Review of a minibinder for a Paramagnetospirillum chemotaxis protein

The target was a chemotaxis signal transduction protein from Paramagnetospirillum, possibly a single domain of it.

Target sequence: MKAEASLPVVTFRAAGVRFALPARQVVAMRPLGDAPSAAAAVEDLLGLPREAPPACLLHLRIRDTEMTVQVSGEVAMRQLPATSIHPLPPLVAACSRLKGLSAVALDEAGMIILIEPARL

Starting binder, a three-helix design of 71 residues: QEKEEEAEERRKEAKEALYPFVKFIVGDSASEDELKAAAEEFFEELAKKADLDKLSENLRKAIKEMKKKLQ

Modelled complex:
């Protein structure tokens, strides 16, 4: 059996679309407790509508700092094959309304949008 | 001629399937010309690594999922 190169990611859904963060930058994942969090919702950072209540906090490492974001539905750990990952072409990147987009991946269910937290 | 026609149709189908994703990424502020150019560029990047039939099928699945979530 041969292992293919893959990128470990944490996936989530926002505005009906799947997104992924590199797992190496996710230091911790914690359930959102009863108390409100001061952390920004990931939808607000991406400029997307919030369609579900937040359920989880992600603690992200960005260089030598940390950032906490609230995420909602379908948070999961996955491996994305490197061959499924495509860079954003320049015109798409220049026109993107979504901050932090770095690439897209394709799987059996369709498209996953990869986000670079340092660019948020 | 027949194989060229099939390949062109598969390219067209894949580009049409890609269009809603590109529109989601660039938003409503892009002109139709900008959206078409961005979709063509994105398609060419995706086609470098993927079979056109598999690309089109993956995109069609993603469109169904988006429509289900957005009704």
């Amino acid at each position: 059996m041969k292992a293919e190169a893959s990128l470990p990611v944490v996936t989530f859904r926002a505005a009906g679309v799947r997104f992924a963060l590199p797992a190496r930058q996710v230091v911790a994942m914690r359930p959102l407790g009863d108390a409100p969090s001061a952390a920004a919702a990931v939808e607000d950072l991406l400029g997307l509508p919030r369609e579900a209540p937040p359920a989880c906090l992600l603690h992200l490492r960005i260089r030598d700092t940390e950032m906490t974001v609230q995420v909602s539905g379908e948070v999961a750990m996955r491996q994305l094959p490197a061959t499924s990952i495509h860079p954003l072409p320049p015109l798409v990147a220049a026109c993107s309304r979504l901050k932090g987009l770095s690439a897209v991946a394709l799987d059996e269910a369709g498209m996953i949008i990869l986000i670079e937290p340092a660019r948020l | 001629q027949e194989k060229e026609e099939e390949a062109e149709e598969r390219r067209k189908e894949a580009k049409e399937a890609l269009y809603p994703f590109v529109k989601f990424i660039v938003g409503d502020s892009a002109s139709e010309d900008e959206l078409k150019a961005a979709a063509e560029e994105f398609f060419e990047e995706l086609a470098k690594k993927a079979d056109l039939d598999k690309l089109s099928e993956n995109l069609r699945k993603a469109i169904k999922e988006m429509k289900k979530k957005l009704q």

The site included a hydrophobic patch around target V17, F19, L98 and I113, facing binder helix 1, and a proline-rich stretch from H86 to V92, facing helix 2. Helix 3 lay near target G110 and R13. Every structure and effect reported here came from computational prediction rather than measurement. Each mutant of the binder was compared with its parent, the best design up to that point.

Mutant 1. F42Y+E45M+L55M altered binder F42, which rested on target P89, V92, V104 and M111, along with E45, on P87 and P89, and L55, which grazed L106. The change was predicted to hurt binding. No reliable pose emerged. A tyrosine hydroxyl may have suited those nonpolar surroundings poorly, but the three effects could not be separated.

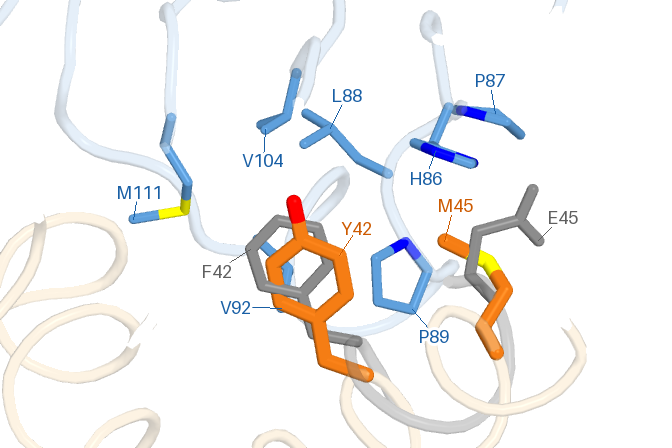
F42Y+E45M near target H86, P87, P89, V92, V104 and M111, with old side chains gray, new ones orange and target residues blue. These views use one predicted model apiece and draw its polar contacts as dashes; the text goes by what most predictions agree on, which may be fewer bonds.

Mutant 2. E34R+E41K reversed two charges on helix 2. E34 only brushed target L91, whereas E41 lay against P89, P90 and L91 and hydrogen-bonded to the backbone of L91 and V92. Binding was expected to decrease, and the model could not place the binder with confidence. A carboxylate can accept hydrogen bonds from backbone amides and lysine cannot, making E41K the likelier cause.

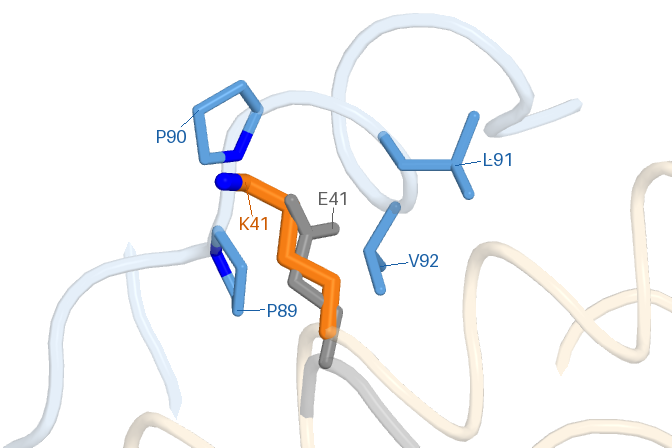
E41K beside target P89, P90, L91 and V92, with the mutant laid onto the parent's pose.

Mutant 3. In F24V+E45D+K49L, the original F24 contacted target V17, F19, L48, L98 and I113, with its backbone bonded to R97. E45 touched target P87 and P89, and K49 touched H86. All told, the mutant was predicted to bind more weakly. Its pose was uncertain, though valine plausibly left much of the hydrophobic patch uncovered.

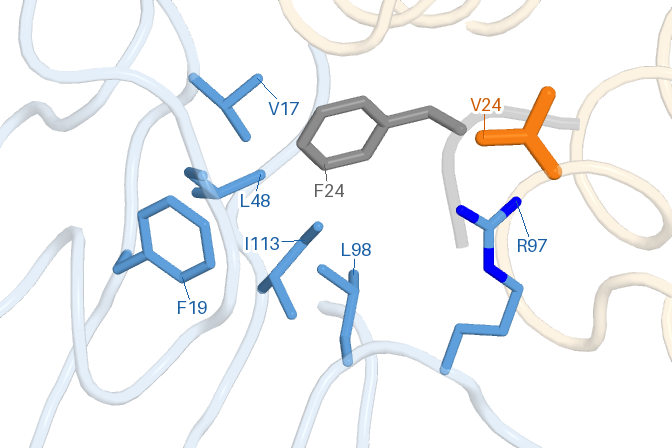
F24V among target V17, F19, L48, R97, L98 and I113.

Mutant 4. F42I+L59W replaced the ring lying on target P89, V92, V104 and M111, and a leucine that scarcely reached M111. The change was computed to be neutral for binding, so the parent stayed. I42 kept only target V104, while W59 covered L106 and M111. Binder F21 also reached target I113, and E45 engaged H86. These gains may have offset the lost ring.

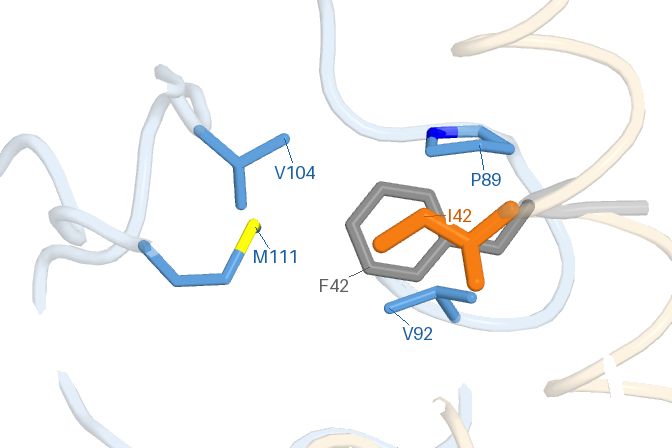
F42I with target P89, V92, V104 and M111.

Mutant 5. A38I+F42P+A62L changed F42 again, together with A38, against target L91, and A62, against G110. Predicted binding fell relative to the parent, with no dependable pose. Proline in the middle of helix 2 probably disrupted it, so little could be learned about the other two mutations.

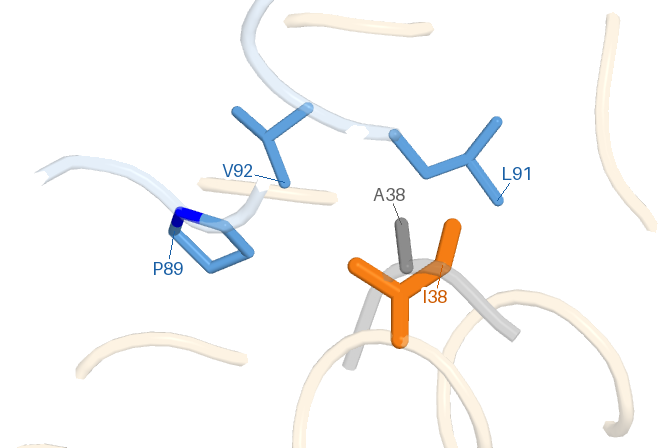
A38I near target P89, L91 and V92.

Mutant 6. K69A+L70A trimmed the end of helix 3. K69 had touched target R13 and G16 and formed a salt bridge with E74, though its positive charge sat close to that of R13. L70 had skimmed target A15 and E51. The mutant was predicted to bind more strongly and became the parent. Both alanines made only faint contact, while binder L55 settled on target L106 and N58 on G110. Relieving the repulsion from R13 may have outweighed losing the salt bridge.

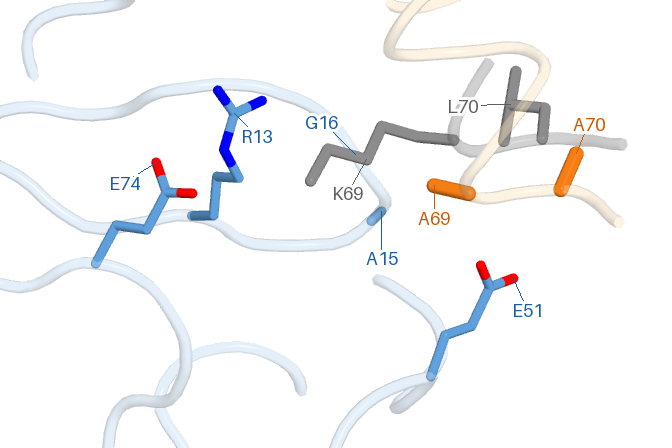
K69A+L70A near target R13, A15, G16, E51 and E74.

Mutant 7. F24S+E41D substituted the phenylalanine on the target's hydrophobic patch and the glutamate bonded to the backbone of target L91 and V92. The change was predicted to hurt binding badly, and no trustworthy pose was found. Small, polar serine could hardly have replaced the ring's packing, although the shorter acid may also have contributed.

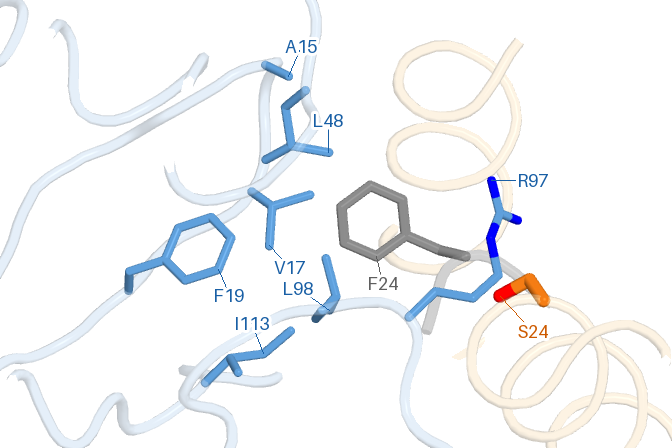
F24S with target A15, V17, F19, L48, R97, L98 and I113.

Mutant 8. I25V+L46Y+L55F touched all three helices. I25 lay on target S96 and shared a backbone hydrogen bond with R97, L46 contacted H86 and L106, and L55 also met L106. Binding was expected to decrease sharply. The model settled on no clear arrangement, so crowding of two new aromatic rings around target L106 remained only a guess.

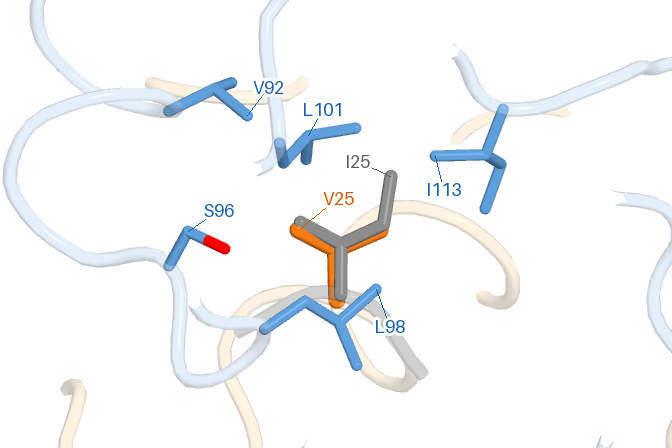
I25V near target V92, S96, L98, L101 and I113.

Mutant 9. F42L+A62S replaced the ring on target P89, V92, V104 and M111, and an alanine now in slight contact with A109. Overall, the mutant was predicted to bind more strongly, and it was carried forward. L42 retained only target P89, but S62 hydrogen-bonded to the backbone of M111. Binder K61 bonded to the backbone of target E108 and F24 reached A15, while N58 left G110. The new hydrogen bonds to the target's exposed backbone may explain the gain, though neither mutation was tested alone.

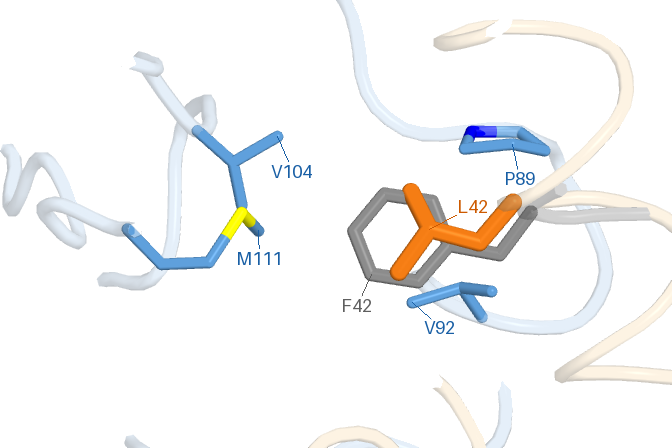
F42L with target P89, V92, V104 and M111.

Mutant 10. F24E+A69L put a charge in place of the ring on the target's hydrophobic patch and enlarged the alanine resting on target A15. The change was predicted to hurt binding. E24 kept its backbone bond to target R97 but lost all its packing, while L69 touched A15 and L48. A carboxylate was probably a poor partner for so nonpolar a surface.

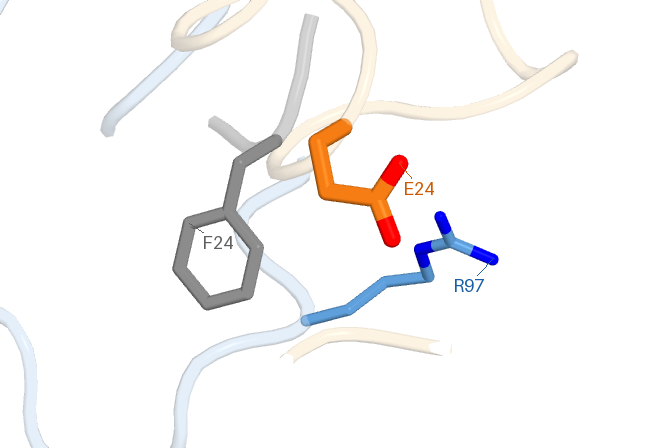
F24E beside target R97, with the old binder laid onto the new pose.

Mutant 11. F24I+I25M changed the same ring and its neighbor, which lay on target S96 and bonded to the R97 backbone. Binding was expected to stay level, and the parent was retained. I24 touched only target V17, but M25 reached L101 and V104 and made backbone hydrogen bonds with S96, R97 and L98. Binder F21 gained target V17, and K49 lost a bond to T83. The ring thus seemed replaceable when neighboring residues made up for it.

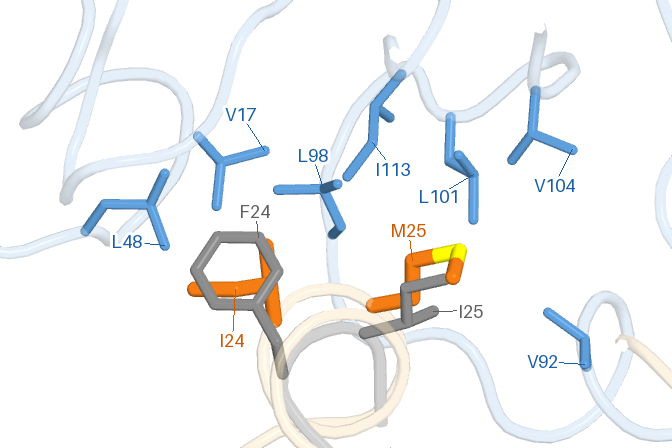
F24I+I25M among target V17, L48, V92, L98, L101, V104 and I113.

Mutant 12. E8Q+E32D altered two residues with no consistent target contact. On balance, the mutant was predicted to bind no differently and was not kept. Neither replacement reached the target, as might be expected of conservative changes away from the interface.

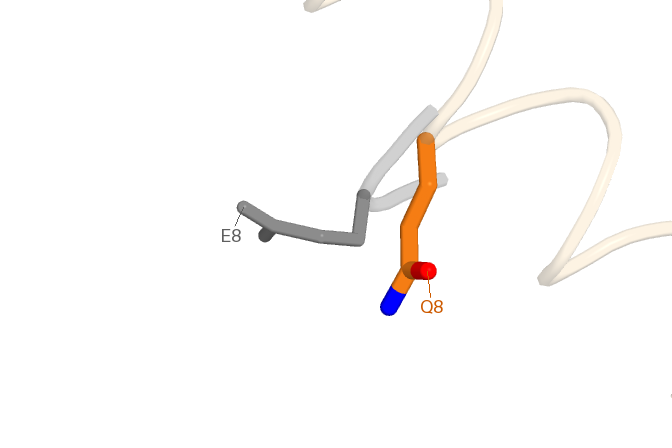
E8Q, with no target residue close enough to be drawn.

Mutant 13. K49R+K54E changed a lysine that lay on target H86 and bonded to the T83 backbone, and another that made no lasting contact. The change was predicted to help binding and gave the next parent. R49 packed against target T83 and H86 and hydrogen-bonded to H86 and the backbones of T83 and I85, although binder F24 lost target A15. E54 stayed clear of the target. Arginine's ability to donate hydrogen bonds in several directions was the likely benefit.

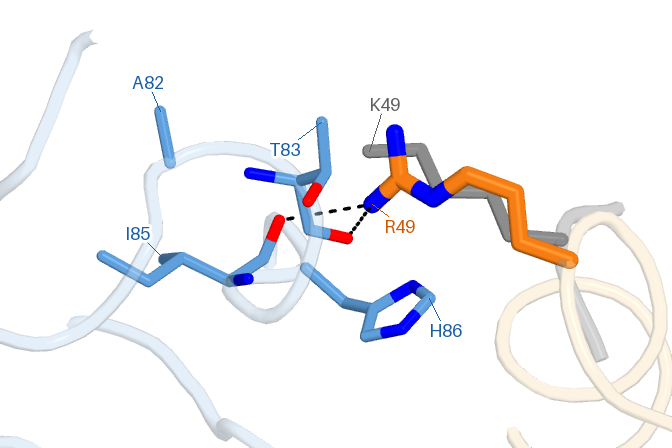
K49R with target A82, T83, I85 and H86.

Mutant 14. E41D+L52P shortened the glutamate bonded to the backbone of target L91 and V92, and replaced a leucine outside the interface. Expected binding dropped far below that of the parent. D41 kept its bond to target L91 but lost V92 and P90, and binder R49 traded its bond to target H86 for one to the A82 backbone. P52 made no contact but may have distorted helix 3, so the loss could not be assigned to aspartate alone.

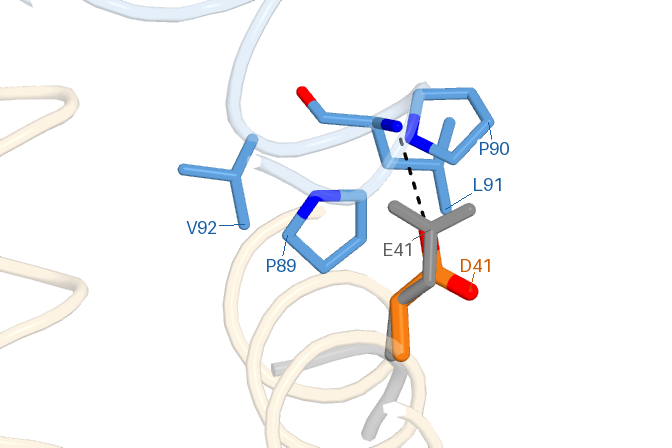
E41D beside target P89, P90, L91 and V92.

Mutant 15. E41K+L46R+N58Q altered that same glutamate, the leucine on target H86 and L106, and N58, which bonded to the D107 backbone and touched E108. Taken together, the mutant was predicted to bind far more weakly, and no convincing pose was obtained. As in mutant 2, lysine could not have accepted the glutamate's hydrogen bonds, and arginine may have added an unfavorable charge beside target L106.

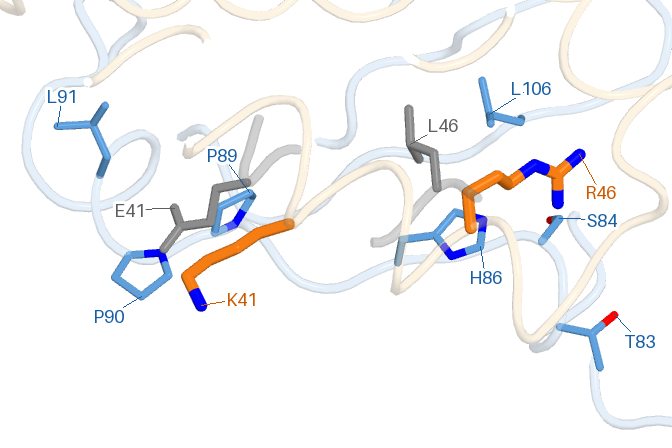
L46R+E41K near target T83, H86, P89, P90, L91 and L106.

Mutant 16. E16A+A17L+A38M changed two helix 1 residues lying off the interface and the alanine against target L91. The change was predicted to help binding greatly, and the mutant became the parent. M38 spread over target L91, V92 and C95. Binder I25 gained target V92 and I113, and F24 regained A15. Long, flexible methionine probably covered nonpolar surface beyond alanine's reach. A16 and L17 made no steady contact, but could have helped by stabilizing the binder.

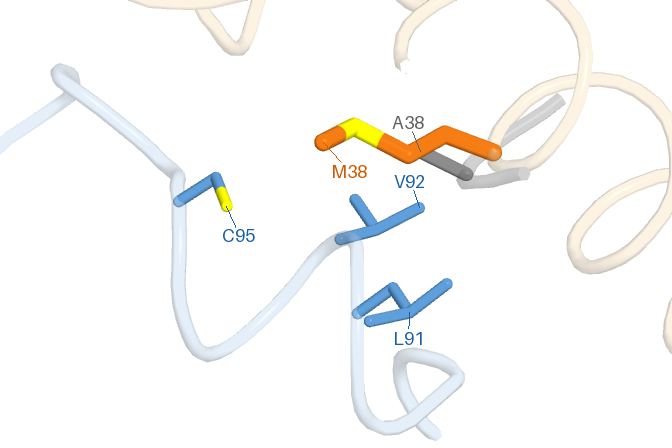
A38M with target L91, V92 and C95.

Mutant 17. R10I+N58V replaced an arginine away from the target and the asparagine that bonded to the backbone of target D107 and touched E108. Binding was expected to decrease. I10 remained out of contact, and V58 lay on target E108 and G110 without the hydrogen bond. Binder L59 gained target M111, but S62 lost a bond to the A109 backbone and I25 lost I113. Nonpolar packing apparently did not make up for the missing bonds.

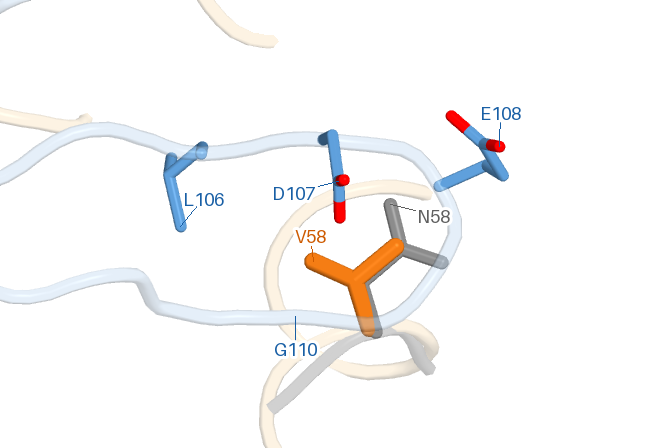
N58V beside target L106, D107, E108 and G110.

Mutant 18. N58V+E65S paired the same asparagine mutation with one at E65, which grazed target R13 and G16. All told, the mutant was predicted to bind more weakly. S65 hydrogen-bonded to target R13 and the G16 backbone, yet the D107 and A109 bonds and the I113 contact disappeared as before. The repeat pointed to N58V as the cause.

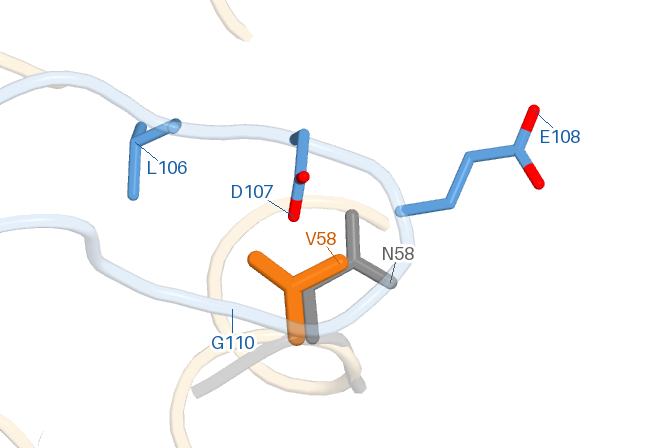
N58V near target L106, D107, E108 and G110.

Mutant 19. K15I+E41D+E65S changed a lysine with no regular contact, the glutamate bonded to target L91 and V92, and the one skirting R13 and G16. The change was computed to be neutral for binding, leaving the parent in place. I15 stayed off the target, D41 kept only target P89, and binder I25 lost target V92 and I113. S65 again bonded to target R13 and G16, perhaps compensating. Aspartate was therefore tolerable here, which suggested that its partner mutations drove much of the predicted loss in mutants 7 and 14.

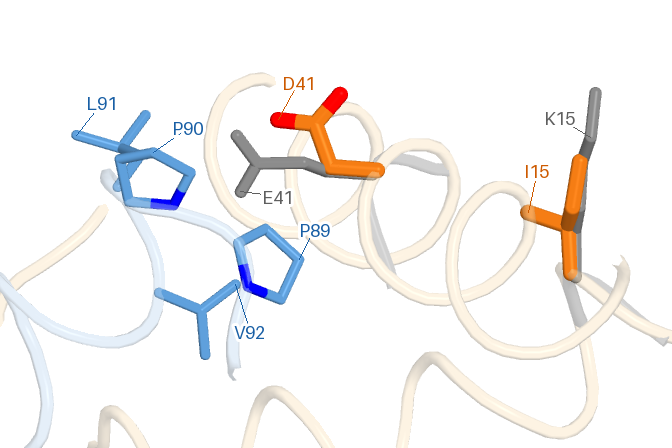
E41D+K15I, with target P89, P90, L91 and V92 drawn.

The best design was mutant 16, which carried E16A+A17L+A38M+F42L+K49R+K54E+A62S+K69A+L70A. Its interface was modelled with confidence, and it was predicted to bind far better than the starting design.

Final sequence: QEKEEEAEERRKEAKALLYPFVKFIVGDSASEDELKAMAEELFEELAKRADLDELSENLRKSIKEMKKAAQ

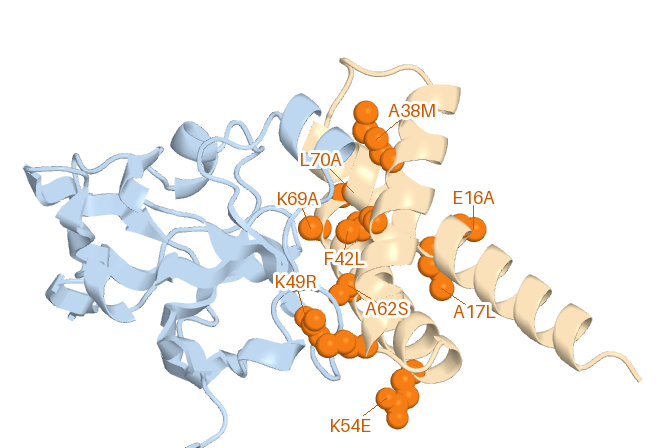
The final complex, with the target pale blue, the binder pale orange and side chains that differ from the start as orange spheres.

The predictions favored nonpolar side chains over the target's hydrophobic surfaces: binder F24 and I25 on the patch around target V17, F19, L98 and I113, methionine at 38 over L91, V92 and C95, and leucines at 46 and 55 against L106. Binder position 42 did not need an aromatic ring. Around this packing, they favored polar side chains that bonded to the target's backbone: binder E41 to target L91 and V92, R49 to T83 and I85, N58 to D107, and S62 to A109 and M111. Alanine at binder 69 was preferred to lysine near target R13.

The predictions argued against small or charged residues at binder 24, lysine at 41, valine at 58, and proline in the helices. Because every mutant combined mutations, these preferences remained inferences, best supported where a mutation recurred with the same outcome, as E41K and N58V did.